Mutating a minibinder against a nucleoside diphosphate kinase regulator

The target is a nucleoside diphosphate kinase regulator from Bacillota.

Target sequence: MPKVIYITKTDKEKLKSIIDDAMKNGKMLDKSMRKLEEEIENADVVDSSGIPQNIITMNSRAILHLNQEDIEVSLVYPEDADLSTNKLSVLSPIGTAILGYREGDRIKWEVPSGVTEIEIKKVTYQPEASGDYHV

Starting binder sequence: MSEEDREEIRRIASEIFERLKGKSEEEVREILKEAEKRMSKRKILRNAYIYLTKYLAFSVEPDEEELIEYVLKRVEEKEERER

A model of the two together, with the target as the first chain:
Amino acid sequence: MPKVIYITKTDKEKLKSIIDDAMKNGKMLDKSMRKLEEEIENADVVDSSGIPQNIITMNSRAILHLNQEDIEVSLVYPEDADLSTNKLSVLSPIGTAILGYREGDRIKWEVPSGVTEIEIKKVTYQPEASGDYHV
Amino acid sequence: MSEEDREEIRRIASEIFERLKGKSEEEVREILKEAEKRMSKRKILRNAYIYLTKYLAFSVEPDEEELIEYVLKRVEEKEERER
Repeated sequence: MPKVIYITKTDKEKLKSIIDDAMKNGKMLDKSMRKLEEEIENADVVDSSGIPQNIITMNSRAILHLNQEDIEVSLVYPEDADLSTNKLSVLSPIGTAILGYREGDRIKWEVPSGVTEIEIKKVTYQPEASGDYHV
Repeated sequence: MSEEDREEIRRIASEIFERLKGKSEEEVREILKEAEKRMSKRKILRNAYIYLTKYLAFSVEPDEEELIEYVLKRVEEKEERER
């Protein structure tokens, strides 16, 4: 079943700018970035103060179930990415798959090795829920 | 993990990375299916394959050295947990 994803207006505008800048620099959008662009365009836009606490937003931390393991990741803008600390760029295949989804969601996700499922087990930190609107 | 295992993982990961360059999605899937079968004979290689595919899912622009370092680190950590 299709899921309604939520995104703040601020995050929508910033993400569109990042995608636009990538295209201006001659970078071809890969499949994940095209999916992200489409999801942003069709998403329900909500105010930062009105976003449900269990939604993955930019700079959120979440526990995901993937490949029969639980992992805690941070979803970050590209400049903050660091695989050694599980800070995953929103432009990565997994980042584009989870943005805007809710705790408890199961996402059917196409990866290079096939189709797999991501379960969002818990959103452990959401800046908007903590009152940190400076992200 | 032994140095021999480390060198084997490095060699296989490097070979797979080189084969993936410029390939279509279908070709990548076929290459990774072959790699899974090749790496299925030993537990340490099965673990390396899992982390190789995770790296590809986590990275925006895959890099050979970054891939190798990620896989070796994760395999080492898993070996230590299972001791």

All structures and binding outcomes described here are computational predictions, not measurements.

The first design makes four mutations in the starting binder, our initial reference: R29L, Y49T, Y55Q and R74K. R29 forms a salt bridge with target E110, Y49 grazes target S113, Y55 rests on target L83, and R74 hydrogen-bonds to target N86. Predicted binding is greatly reduced. The binder can no longer be placed reliably, and with several contacts altered at once, no single mutation can be blamed.

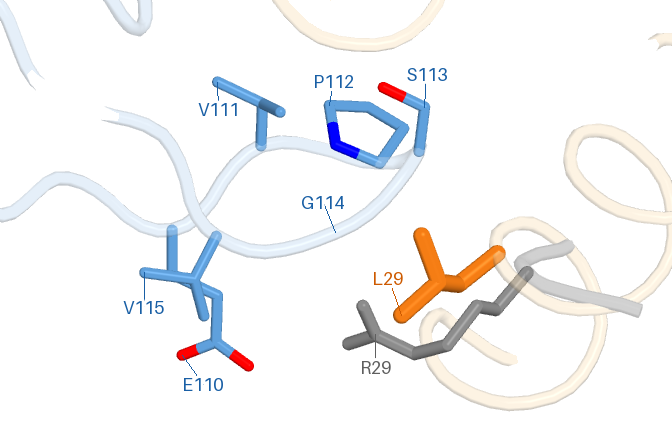
Binder R29L, overlaid on the earlier pose near target E110, P112 and G114, with the old side chain gray, the new one orange and target residues blue. Dashes in these pictures mark polar contacts in a single prediction; the description keeps to bonds found in a majority of the models.

Back on the starting binder, Y55I and E61A replace the ring lying against target L83 and a glutamate paired with target K27. The result is a large predicted loss, with no dependable pose. Either the aromatic contact or the salt bridge could be what is missed.

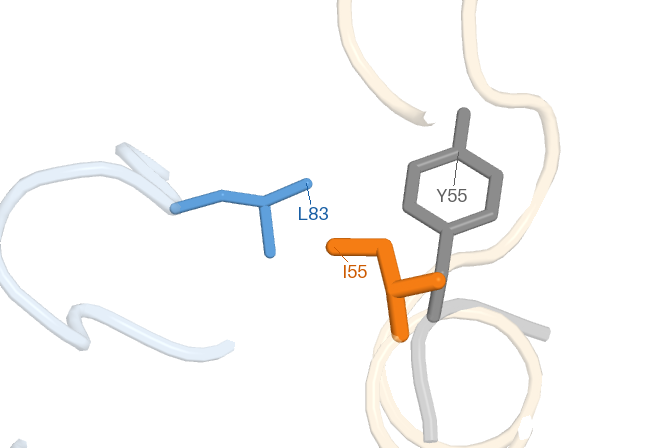
Binder Y55I beside target L83.

A13L enlarges a residue in the binder's first helix that has no consistent contact with the target. The modelled interaction gets much stronger, and this design becomes the reference. L13 makes no steady contact either, but binder Y51 now meets target E69, binder L56 meets target P112, and binder A57 trades packing against target W109 for I94. The effect is presumably indirect: leucine may fill space within the binder and adjust how its third helix is presented.

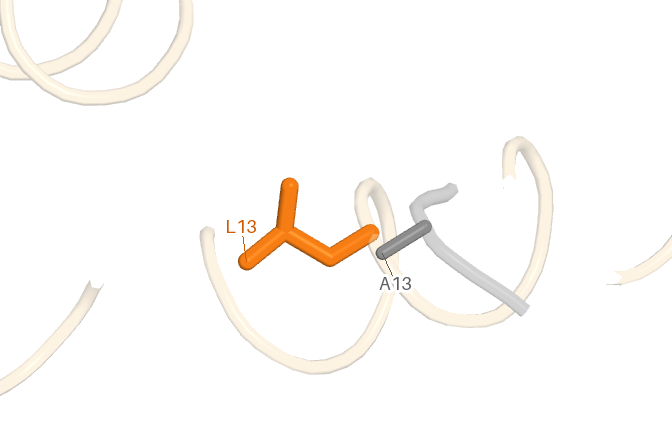
Binder A13L, with no target residue near enough to draw.

Next come K54I and L67M. K54 lies against target L66 and N67 and pairs with target E69, while binder L67 is off the interface. Predicted binding is improved, and both mutations join the reference. I54 sits against target N67, E69 and I71, binder T53 gains a hydrogen bond to target N67, and binder F58 reaches target V73. Nonpolar packing may be worth more here than the salt bridge, although M67 could also contribute.

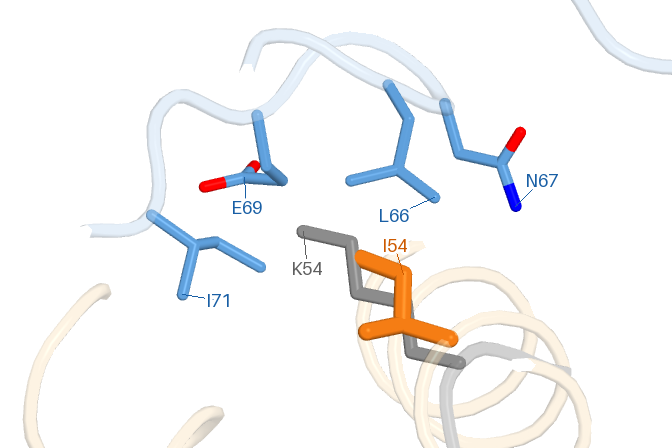
Binder K54I among target L66, N67, E69 and I71.

F58Y is combined with E66D, K78E and R81Q. F58 occupies a hydrophobic patch made of target L66, I71, V73, L83, L88 and I94. Binder E66 just brushes target L83, and K78 and R81 both form salt bridges with target E69. The modelled interaction gets far weaker, and no reliable pose emerges. Burying a hydroxyl could be costly, as could removing two positive partners of E69 and putting a negative charge beside it.

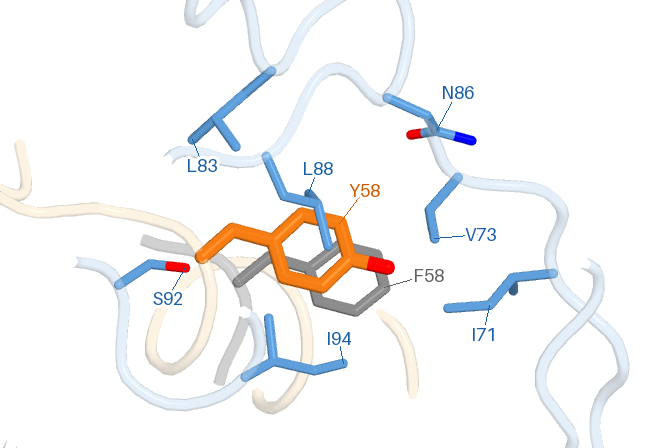
Binder F58Y with target I71, V73, L83, L88 and I94.

A57L and R81P change an alanine that touches target I94 and V111, with a backbone hydrogen bond to I94, and the arginine paired with target E69. Predicted binding drops sharply. L57 keeps the hydrogen bond but packs against target W109 and V111, and P81 loses the salt bridge. Binder R29, T53 and L56 also lose contacts along the target's P112 to G114 loop. The larger side chain may wedge that loop away, though proline in the binder's fourth helix is another suspect.

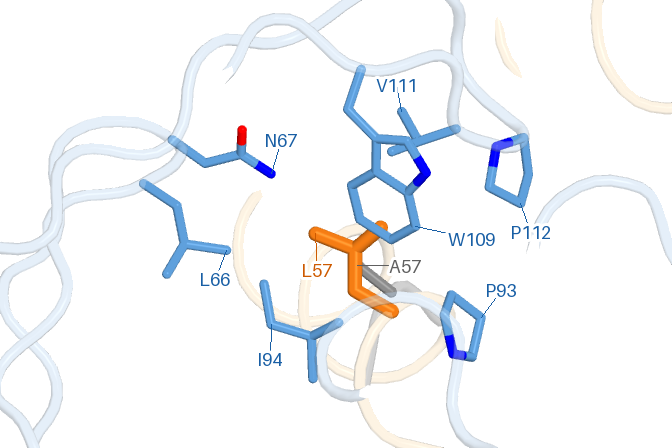
Binder A57L near target I94, W109, V111 and P112.

Another design carries I16T, R38E, F58A and V60P. The first two positions make no steady target contact, F58 fills the hydrophobic patch, and V60 lies on target L91 and S92. This gives a predicted loss. A58 touches only target L83, while P60 keeps the valine's partners and adds target S89. The thinner packing is easy to see but need not be the cause, since the other mutations could disturb the binder's fold or loop shape.

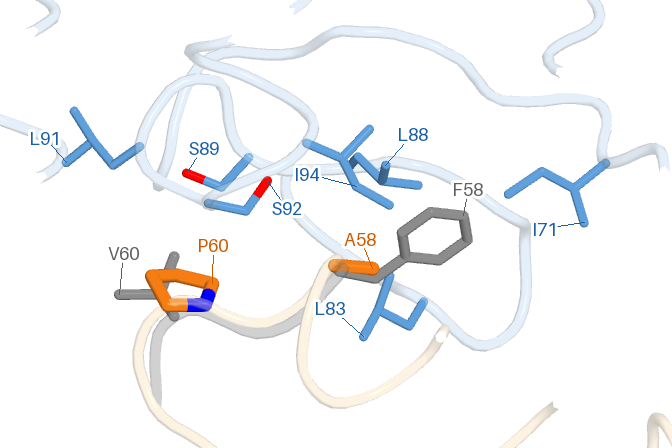
Binder F58A and V60P with target L83, L88, S89, L91 and S92.

F58A is then tried with E25P, S40R and Y51F. Besides the ring in the hydrophobic patch, this replaces E25, close to the like-charged target E110, S40, which is off the interface, and Y51, which touches and hydrogen-bonds to target E69. The modelled interaction gets stronger, and all four mutations enter the reference. A58 contacts target L83 and L88, F51 still rests on target E69, and binder K78 now packs there too. P25 has no steady contact. Relief of charge repulsion is a plausible contributor, but no mutation is isolated. We do learn that a large side chain at binder position 58 is dispensable in this combination.

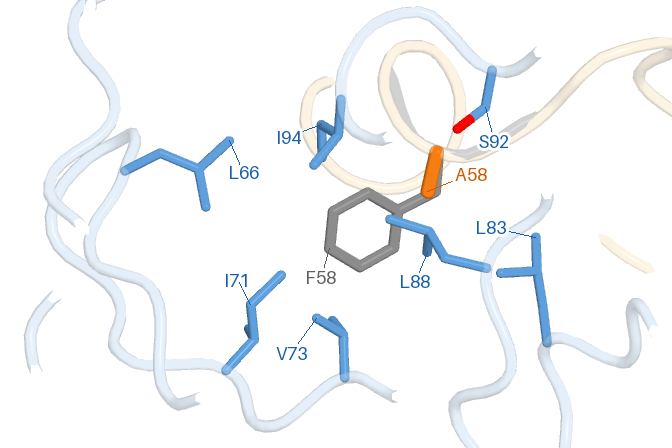
Binder F58A facing target L66, I71, V73, L83, L88 and I94.

Y55R, on its own, replaces the tyrosine lying against target L83. The predicted loss is large. Arginine still reaches L83, but the binder's fourth helix loses the hydrogen bonds from K73 and R74 to target S84 and N86, along with K78's packing against target E69. The ring probably helps seat this side of the binder, which would also fit the earlier losses with glutamine and isoleucine here.

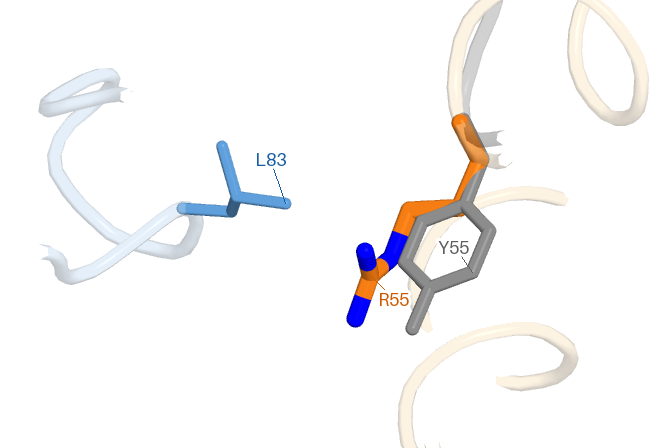
Binder Y55R next to target L83.

L32M and L56K alter two leucines that touch target S113 and P112, respectively. Predicted binding is reduced. M32 only grazes target P112, K56 only grazes target P93, and binder R29 loses its contacts with target E110, S113 and G114. Lysine is likely a poor substitute for leucine against a nonpolar proline ring, though the methionine may share the responsibility.

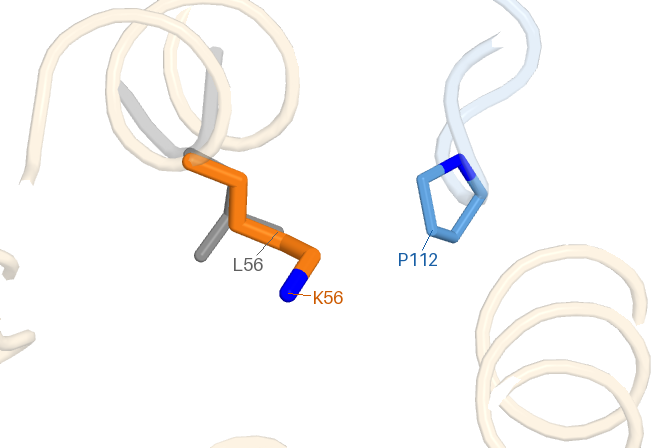
Binder L56K beside target P112.

The next design combines D5E, F51L, A57G and A58Q. D5 is off the interface, F51 touches target E69, A57 fits against target I94 and V111, and A58 against target L83 and L88. The modelled interaction becomes much weaker. L51 loses its contact, G57 retains only the backbone hydrogen bond, and Q58 keeps the alanine's neighbours. The binder's fourth helix also loses contacts with target S84 and E69. Lost packing, a flexible glycine in a helix and a polar amide among leucines could each play a part.

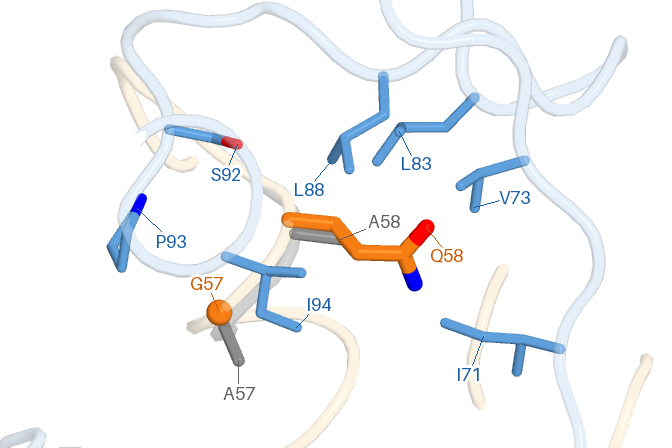
Binder A58Q and A57G near target L83, L88, P93 and I94.

A57F puts a ring in place of the methyl group beside target I94 and V111. Predicted binding is strongly reduced. F57 keeps the alanine's contacts and adds target W109 and P112, yet binder R29, T53 and L56 lose the same loop contacts as in the A57L design. With only one mutation involved, the case for a size limit is firmer: extra bulk seems to gain local contact by displacing its neighbours.

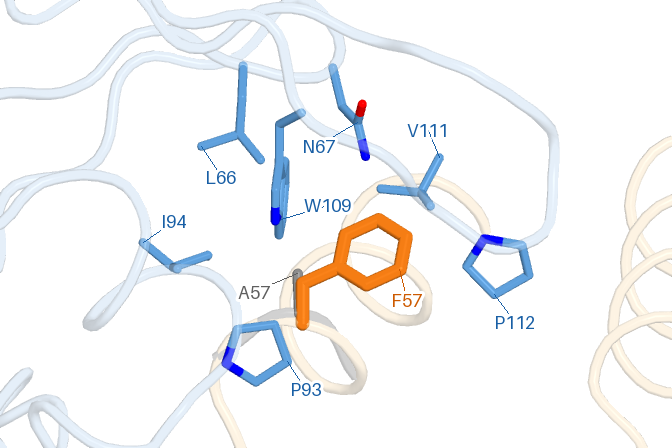
Binder A57F among target I94, W109, V111 and P112.

I54S and A58L change the isoleucine spanning target N67, E69 and I71 and the alanine on target L83 and L88. There is a predicted loss. L58 fills much of the hydrophobic patch, adding target L66, I71 and I94, but S54 makes just a hydrogen bond to target N67, and binder R74 loses its bond to target N86. Refilling the patch apparently cannot make up for the isoleucine's packing, if it helps at all.

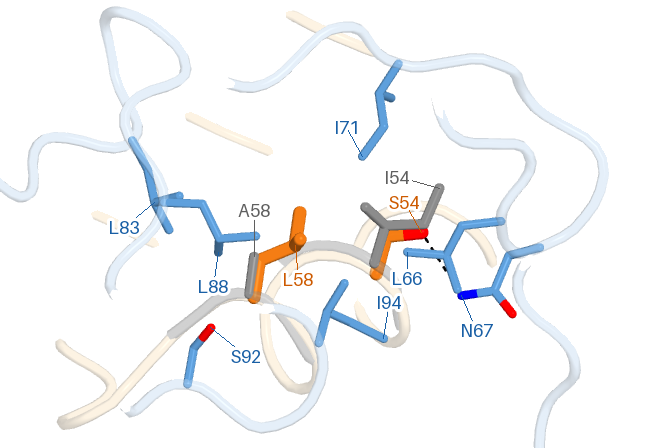
Binder A58L and I54S with target L66, N67, I71, L83, L88 and I94.

R29P removes the arginine that pairs with target E110 and lies along target S113 and G114. Predicted binding is essentially unchanged, and the reference stays. Proline retains only the S113 contact, so the salt bridge appears to contribute little, as is common for charge pairs exposed to water.

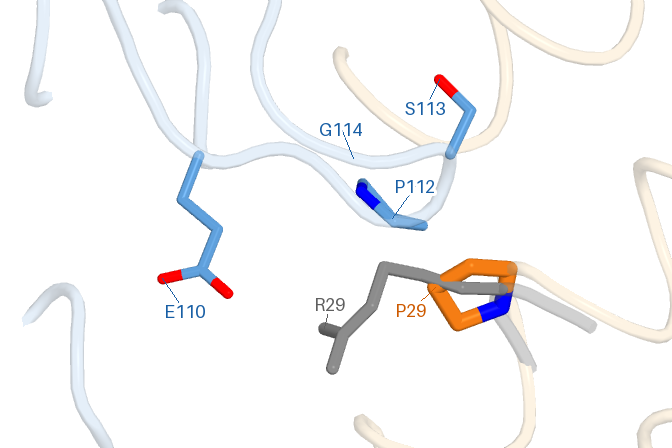
Binder R29P near target E110, P112, S113 and G114.

V60T introduces a hydroxyl into the binder loop residue resting on target L91 and S92. The modelled interaction holds about level, and the mutation is not kept. Threonine touches the same residues, probably because it shares valine's branched shape.

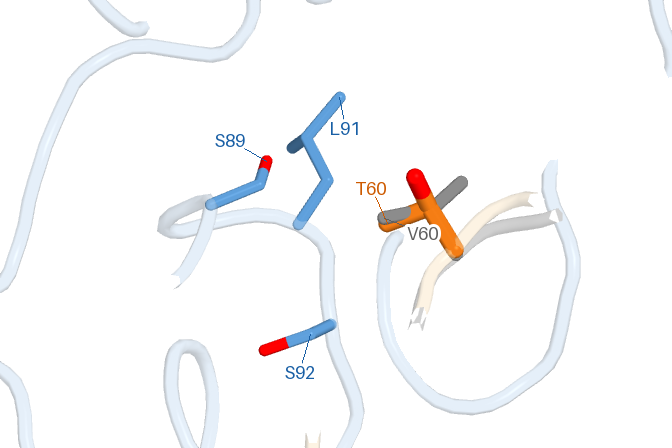
Binder V60T with target S89, L91 and S92.

E36K reverses a charge in the binder's second helix, at a position with no consistent target contact. There is no clear predicted gain or loss, so glutamate stays. The lysine does not engage the target either, which likely explains the indifference.

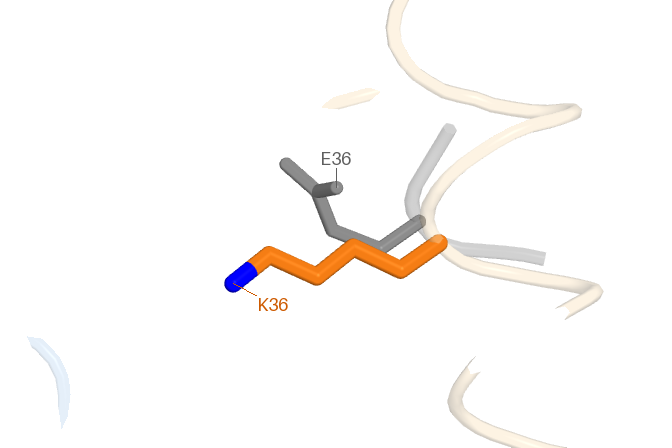
Binder E36K, with no target residue within drawing range.

I50T makes the side chain against target N67 smaller and more polar. Predicted binding is about the same, and the reference keeps isoleucine. Threonine maintains the contact, suggesting that this spot does not require a strongly hydrophobic residue.

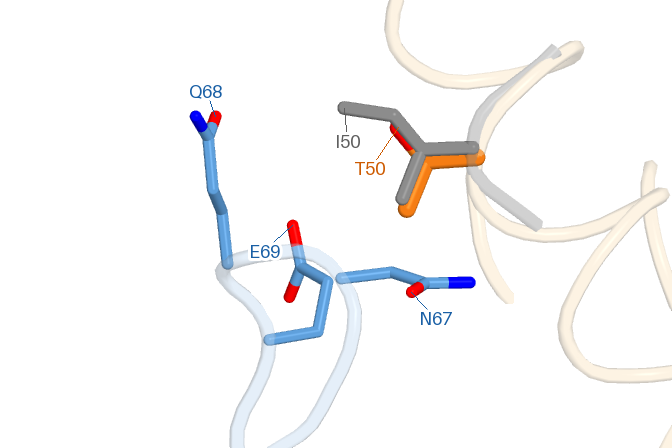
Binder I50T beside target N67, Q68 and E69.

I50Y changes that same neighbour of target N67, together with S59D at a loop serine that lightly brushes target L83, S92 and P93. The modelled interaction weakens greatly. Y50 keeps the N67 contact and adds packing and a hydrogen bond with target Q68, while D59 settles against target L83. The added contacts do not explain the loss, though a carboxylate against leucine, or the tyrosine's bulk, may be unfavorable.

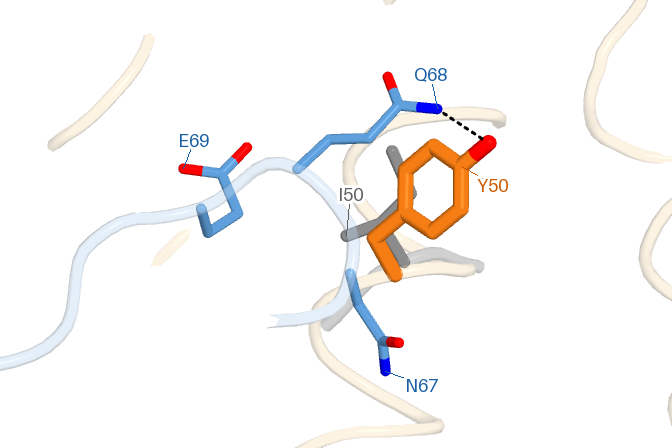
Binder I50Y beside target N67, Q68 and E69.

L56P replaces the third-helix leucine that lies against target P112. Predicted binding is reduced. P56 only skims target P93, and binder R29 comes away from target E110, S113 and G114. New contacts elsewhere, including a backbone hydrogen bond from binder T53 to target S113, do not compensate. The resemblance to the L56K design points to the missing contact with P112, and proline may also distort the helix.

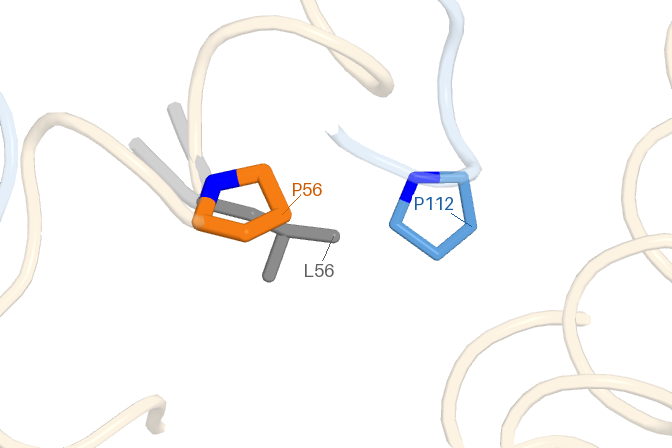
Binder L56P next to target P112.

The best design overall is the reference carrying A13L, E25P, S40R, Y51F, K54I, F58A and L67M. Its predicted binding is much improved over the start, and its interface is modelled with confidence.

Final binder sequence: MSEEDREEIRRILSEIFERLKGKSPEEVREILKEAEKRMRKRKILRNAYIFLTIYLAASVEPDEEEMIEYVLKRVEEKEERER

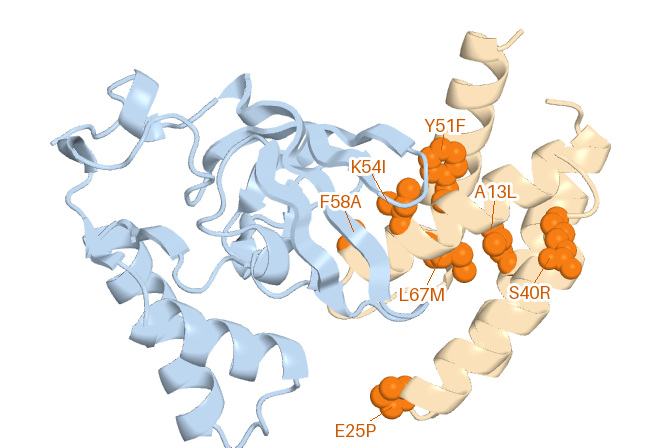
The final complex, with the target pale blue, the binder pale orange and side chains that differ from the start as orange spheres.

Against this target, the predictions favor an interface carried by the binder's third helix. The best-supported choices are alanine at 57, whose backbone bonds to target I94, tyrosine at 55 against target L83, and leucine at 56 against target P112. Isoleucine at 54, spanning target N67, E69 and I71, an aromatic ring at 51 and alanine at 58 also fit, though that evidence comes from combined mutations. Leucine at binder position 13 is strongly favored, apparently as support from behind the interface. In the binder's fourth helix, K73 and R74 bond to target S84 and N86, and K78 and R81 pair with target E69. These look worth preserving, although none is tested alone.

The predictions tolerate the single changes tried at binder positions 29, 36, 50 and 60. They argue against bulk at 57, losing the ring at 55, and proline or probably charge at 56, and more tentatively against glycine at 57 or acidic residues at 25, 59 and 78. Added contacts often accompany a predicted loss here, so the better guide is whether a side chain fits while leaving its neighbours seated on the target.